Scientist: The target is a DnaA C-terminal domain-containing protein from Filimonas, possibly just one domain of it: MANMLKRERGTFPANPDFEMWLVENKGNFALSSVAAVVCEALRVDIKHLRARDKPQWITDARQIYCYMARNLTNASYNEIAMRICRMHPSVISAERNIKDKIAIQDEIIVEKVNIVYSYFRRVEYANA

The starting design is a 74-residue minibinder: MEERFQQGLAILAAGDKAGAIRFLRQARPSSEDLEQAIAETQAMITEARDRGEEKRHINVLVFKEILLNILDEN

Where do they meet?

Colleague: On a mostly helical patch of the target. Binder helix 4 lays Ile58, Leu61 and Val62 against the surface around target Tyr119 and Val123. At its ends, Glu54 pairs with target Arg122 and Asp72 with target Arg83. Binder Ile45, Arg49 and His57 surround target Glu40. All structures and binding effects described here are computed, not measured.

Scientist: What happens with binder Ser30 to Thr and Asn69 to Gln?

Colleague: Predicted binding is improved, and this mutant becomes the parent, the design that further mutations build on. Position 30, in a loop, has no lasting target contact either way, while position 69, on helix 4, still only grazes target Ala30 and Ser32. The contacts don't explain the gain.

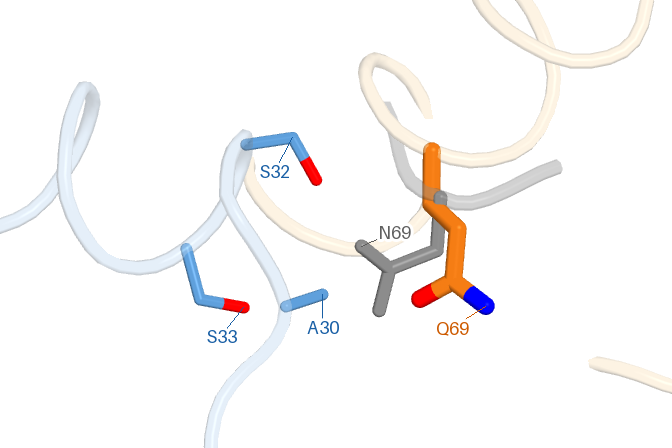
Binder Asn69 to Gln near target Ala30, Ser32 and Ser33, with the old side chain gray, the new one orange and target residues blue. Dashes in these pictures mark polar contacts in a single prediction; some don't hold up in repeat predictions, and the text doesn't count them.

Scientist: And Glu65 to Met, on helix 4?

Colleague: Computed binding goes up, and Met65 joins the parent. Glutamate lies against target Ser33 and hydrogen-bonds to it. Methionine gives up the bond but keeps the contact and reaches target Val37 and Val123, so covering these nonpolar side chains probably supplies the gain. Binder Ile58 also meets target Tyr119, and binder Asp72 gains a hydrogen bond to target Ser32.

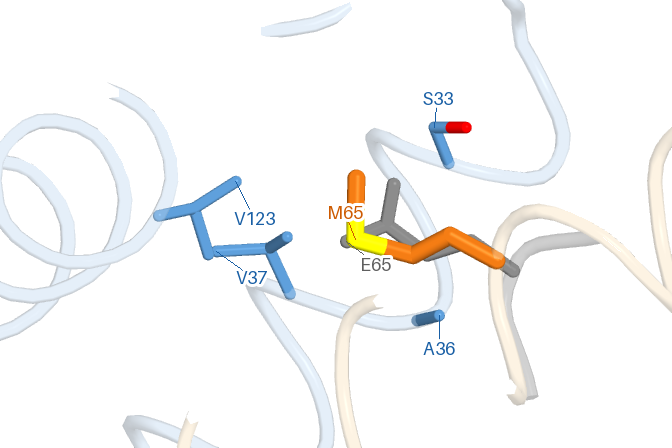
Glu65 to Met, with target Ser33, Ala36, Val37 and Val123.

Scientist: What about Ile45 to Lys with Arg49 to Tyr, on helix 3?

Colleague: Predicted affinity is lower. Lys45 takes over Arg49's salt bridge to target Glu40, and Tyr49 rests on target Arg43 without arginine's charge repulsion. That looks like a fair trade, but binder Asp72 loses its bridge to target Arg83, which may contribute to the drop.

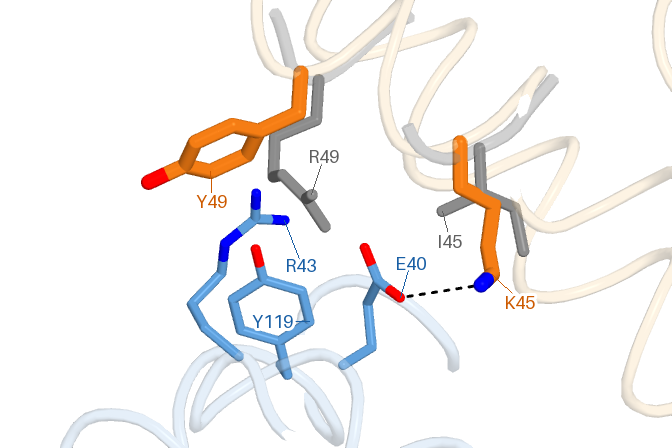
Ile45 to Lys and Arg49 to Tyr, with target Glu40, Arg43 and Tyr119.

Scientist: Ile45 to Met together with Leu61 to Ile?

Colleague: The pair is expected to hurt. Both positions still touch target Glu40, and 61 keeps target Tyr119. The distant bridge from binder Asp72 to target Arg83 disappears again, so the altered shapes may shift how the helix sits.

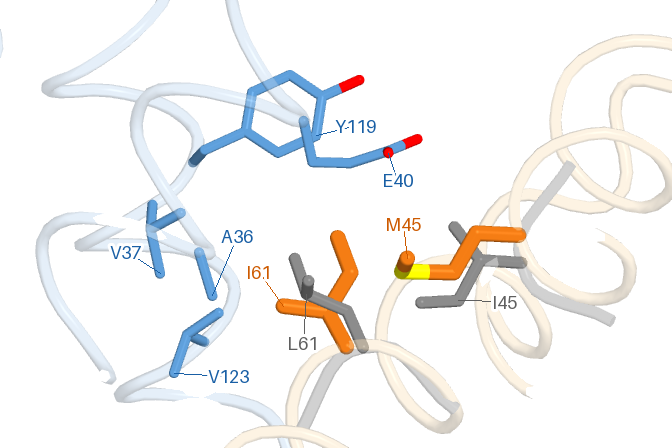
Ile45 to Met and Leu61 to Ile, with target Val37, Glu40 and Tyr119.

Scientist: How about Gln42 to Asn and Lys64 to Ala?

Colleague: Computed binding goes down sharply. Gln42, on helix 3, brushes target Glu40, and Lys64, on helix 4, brushes target Ala36. Neither shorter replacement keeps a steady contact, but such faint losses hardly explain so large an effect.

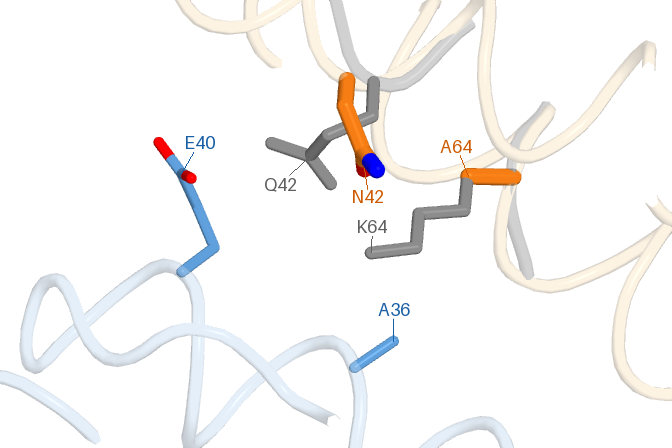
Gln42 to Asn and Lys64 to Ala, with target Ala36 and Glu40.

Scientist: His57 to Glu plus Val62 to Ala, both on helix 4?

Colleague: This mutant is predicted to bind much more weakly. Position 57 trades its hydrogen bond with target Glu40 for one with target Tyr119, and Ala62 scarcely reaches target Val123, which valine covers. The bridges to target Arg122 and Arg83 also vanish. Either mutation could be responsible.

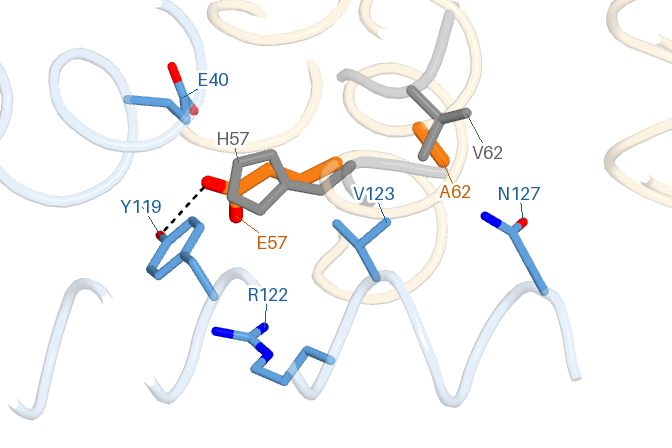
His57 to Glu and Val62 to Ala, with target Glu40, Tyr119 and Val123.

Scientist: What does Met65 to Leu do?

Colleague: Predicted binding is greatly reduced. No reliable bound arrangement emerges, so leucine's contacts are unknown. It is hydrophobic too, but its branched end may fit poorly where slender methionine lies among target Ser33, Val37 and Val123.

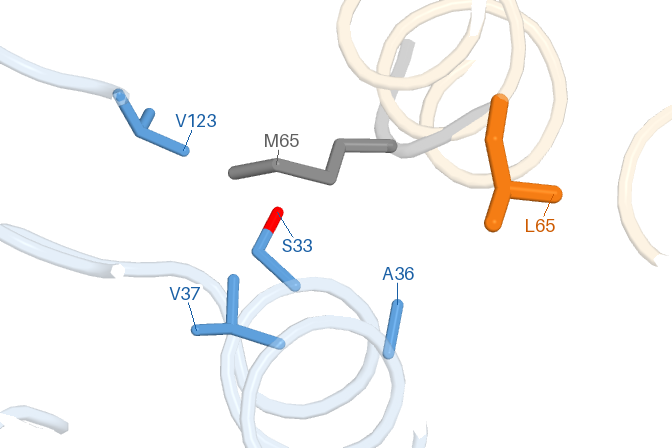
Met65 to Leu laid onto the parent's pose, with target Ser33, Val37 and Val123.

Scientist: And His57 to Arg?

Colleague: Predicted affinity is far lower. Arginine replaces the hydrogen bond to target Glu40 with a salt bridge and hydrogen-bonds to target Tyr119. However, it brings positive charge near target Arg122, and binder Leu61 loses contact with that tyrosine. Compact, largely neutral histidine may fit better between opposite charges.

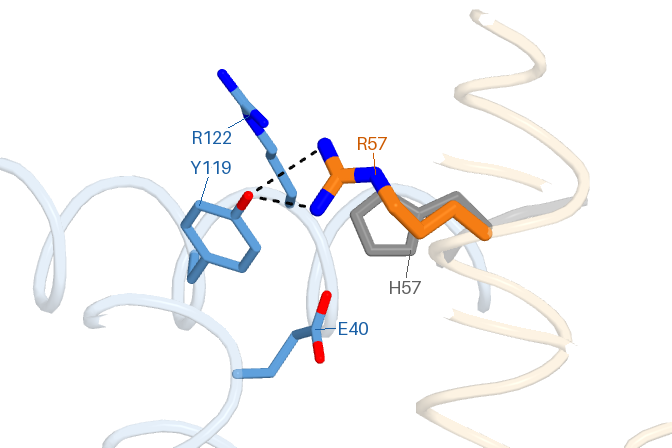
His57 to Arg, with target Glu40, Tyr119 and Arg122.

Scientist: What about Met65 to Phe?

Colleague: It is expected to hurt badly. The ring keeps methionine's partners and adds target Ala36, while binder Ile58 leaves target Tyr119 and meets target Ala126. Perhaps the rigid bulk nudges the helix out of place, despite touching more residues locally.

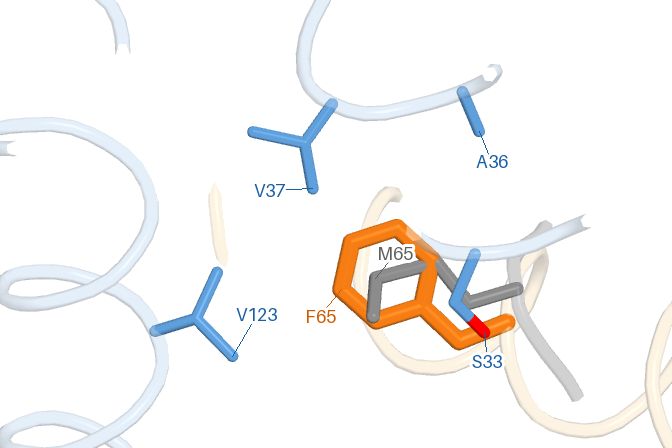
Met65 to Phe, with target Ser33, Ala36, Val37 and Val123.

Scientist: Lys17 to Asn with Asp72 to Ala?

Colleague: Computed binding goes down steeply, and the binder cannot be placed with confidence. In the parent, Lys17 on helix 2 leans on target Asn127, while Asp72 bonds to target Ser32 and Arg83. Alanine's side chain can make neither bond, a plausible cause, though the mutations' effects can't be separated.

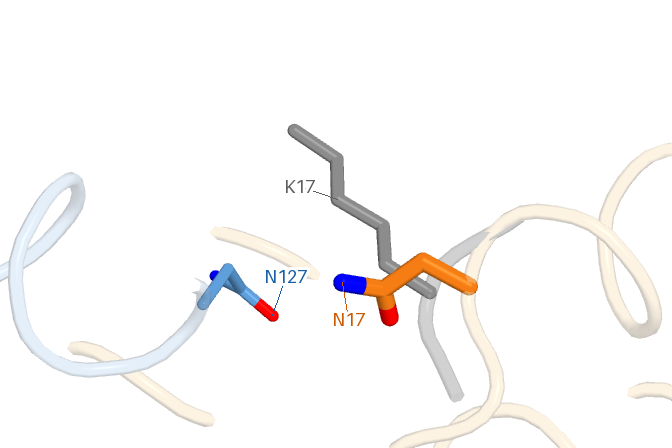
Lys17 to Asn laid onto the parent's pose, with target Asn127.

Scientist: How does Arg49 to Glu fare?

Colleague: Predicted binding is strongly reduced. Arginine pairs with target Glu40 while sitting near the like charge of target Arg43, and glutamate reverses both relationships. Binder Glu54 also loses its bridge to target Arg122. This suggests that complementing target Glu40 matters more than complementing its positive neighbor.

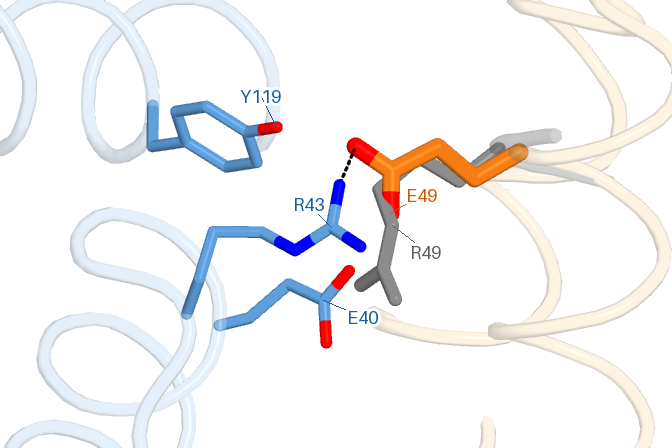
Arg49 to Glu, with target Glu40, Arg43 and Tyr119.

Scientist: And Gln69 to Thr?

Colleague: Predicted binding is essentially unchanged, so the parent keeps glutamine. Glutamine skims target Ser32, and threonine also skims target Ala30 and Ser33, but neither forms a firm interaction.

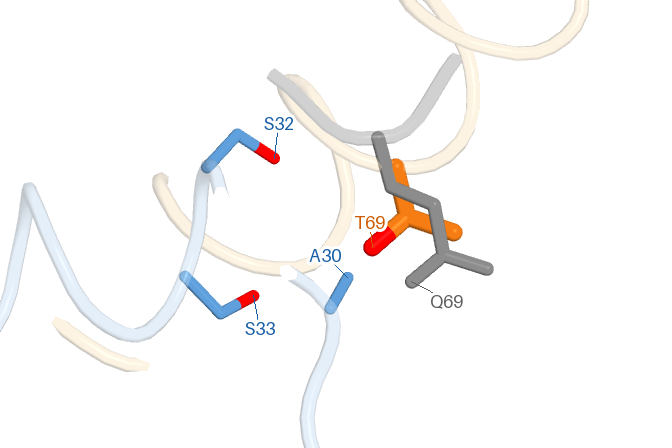
Gln69 to Thr, with target Ala30, Ser32 and Ser33.

Scientist: What about Glu54 to Asp with Met65 to Ser?

Colleague: Computed binding stays about level, and the parent stands. The shorter Asp54 loses the bridge to target Arg122. Ser65 gives up both target valines but hydrogen-bonds to target Ser33 and makes a backbone hydrogen bond with target Ser32, which binder Asp72 releases. Binder Leu61 picks up target Ala36 and Val37. These gains may offset the losses.

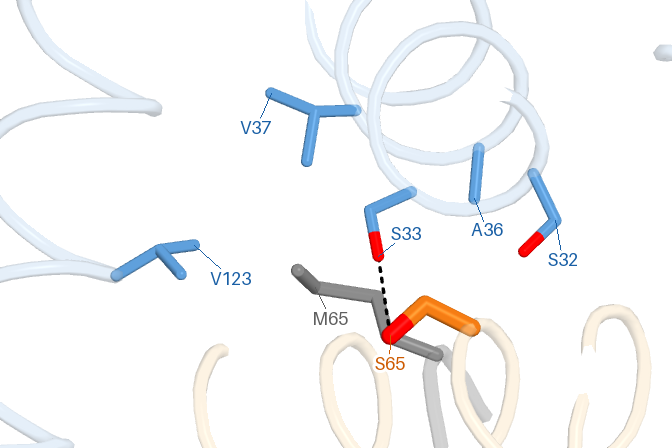
Met65 to Ser, with target Ser32, Ser33, Val37 and Val123.

Scientist: Ile58 to Ala?

Colleague: That mutant is predicted to bind more weakly. Isoleucine nestles against target Tyr119, Arg122 and Val123, whereas alanine only grazes target Arg122 and Ala126. Binder Leu61 loses the tyrosine too, so isoleucine's bulk probably supports this whole patch.

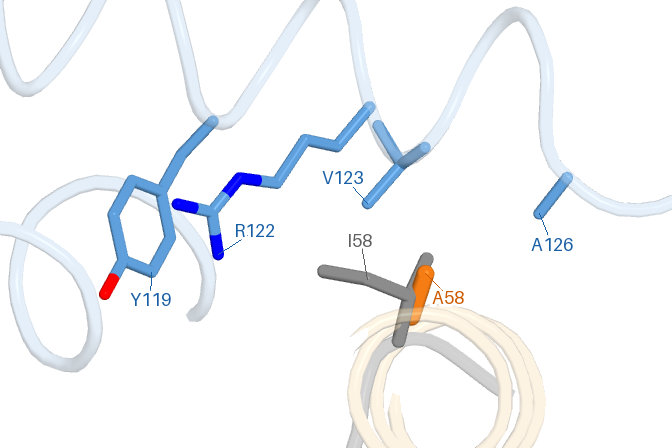
Ile58 to Ala, with target Tyr119, Arg122, Val123 and Ala126.

Scientist: What happens with Arg49 to Lys and Leu68 to Met?

Colleague: Predicted affinity is lower. Lysine keeps the bridge to target Glu40 but no longer rests on target Arg43. On helix 4, Met68 turns light contacts with target Ser32 and Ala36 into close ones and adds target Ile46. Meanwhile, binder Ile45, Ile58 and Asp72 each lose an interaction, which may outweigh the new packing.

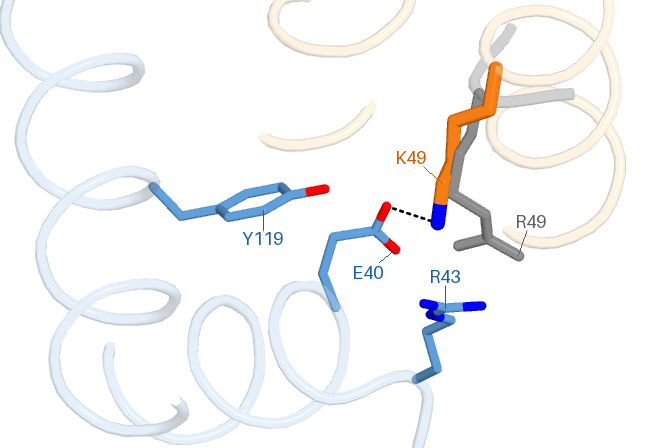
Arg49 to Lys, with target Glu40, Arg43 and Tyr119.

Scientist: Arg25 to Lys, on helix 2?

Colleague: Predicted affinity is about the same, and the mutation isn't kept. Both residues are positive, and neither steadily touches the target.

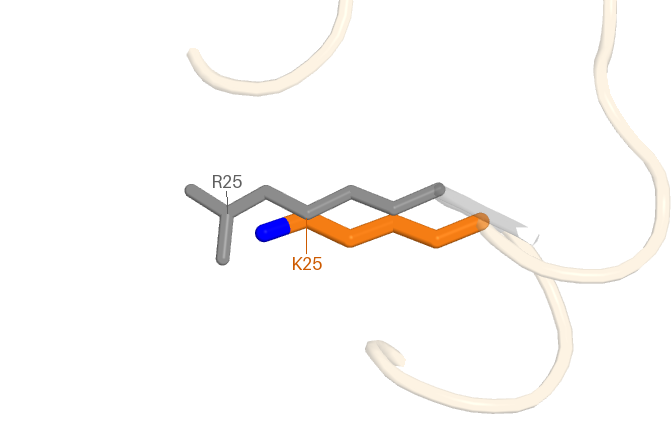
Arg25 to Lys, with no target residue near enough to draw.

Scientist: And Leu12 to Ile with Gln69 to Trp?

Colleague: Together they are expected to hurt. On helix 1, position 12 goes from brushing target Asn127 to making a backbone hydrogen bond with it, while Trp69, like glutamine, hardly reaches target Ser32. These contacts leave the decline unexplained.

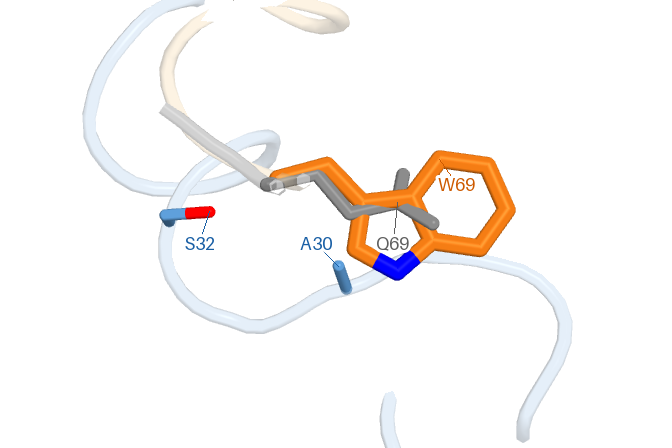
Gln69 to Trp, with target Ala30 and Ser32.

Scientist: Which design comes out best overall?

Colleague: The parent carrying Ser30 to Thr, Glu65 to Met and Asn69 to Gln. It is predicted to bind more tightly than the starting design, with a confidently modelled interface: MEERFQQGLAILAAGDKAGAIRFLRQARPTSEDLEQAIAETQAMITEARDRGEEKRHINVLVFKMILLQILDEN

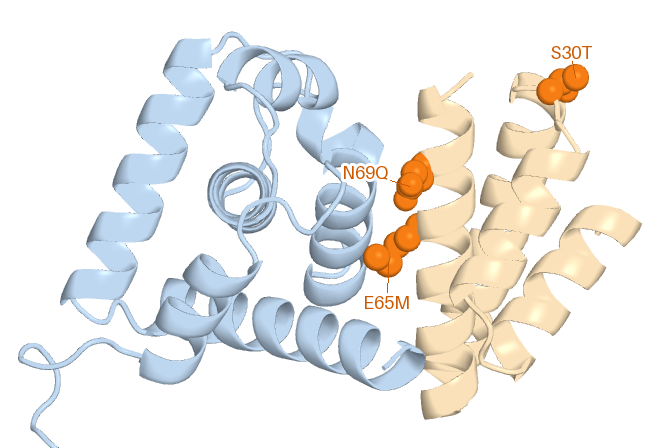
The final complex, with the target pale blue, the binder pale orange and the side chains that differ from the start as orange spheres.

Scientist: So what does this target want from a binder?

Colleague: The predictions favor a helix presenting hydrophobic Ile58, Leu61, Val62 and Met65 to the surface around target Val37, Tyr119 and Val123. At binder position 65, flexible, unbranched methionine is preferred over glutamate, and small serine is tolerated, at least alongside Asp54.

Around that core, they favor binder Ile45, positive Arg49 and hydrogen-bonding His57 at target Glu40. An acidic residue at binder position 72, facing target Ser32 and Arg83, also appears useful, though it is never changed alone. The bridge from binder Glu54 to target Arg122 may be dispensable when other contacts compensate.

On the binder, the predictions argue against leucine or phenylalanine at 65, alanine at 58, arginine at 57 and a negative charge at 49. They also caution against shortening Gln42 and Lys64 together, however lightly those residues touch the target.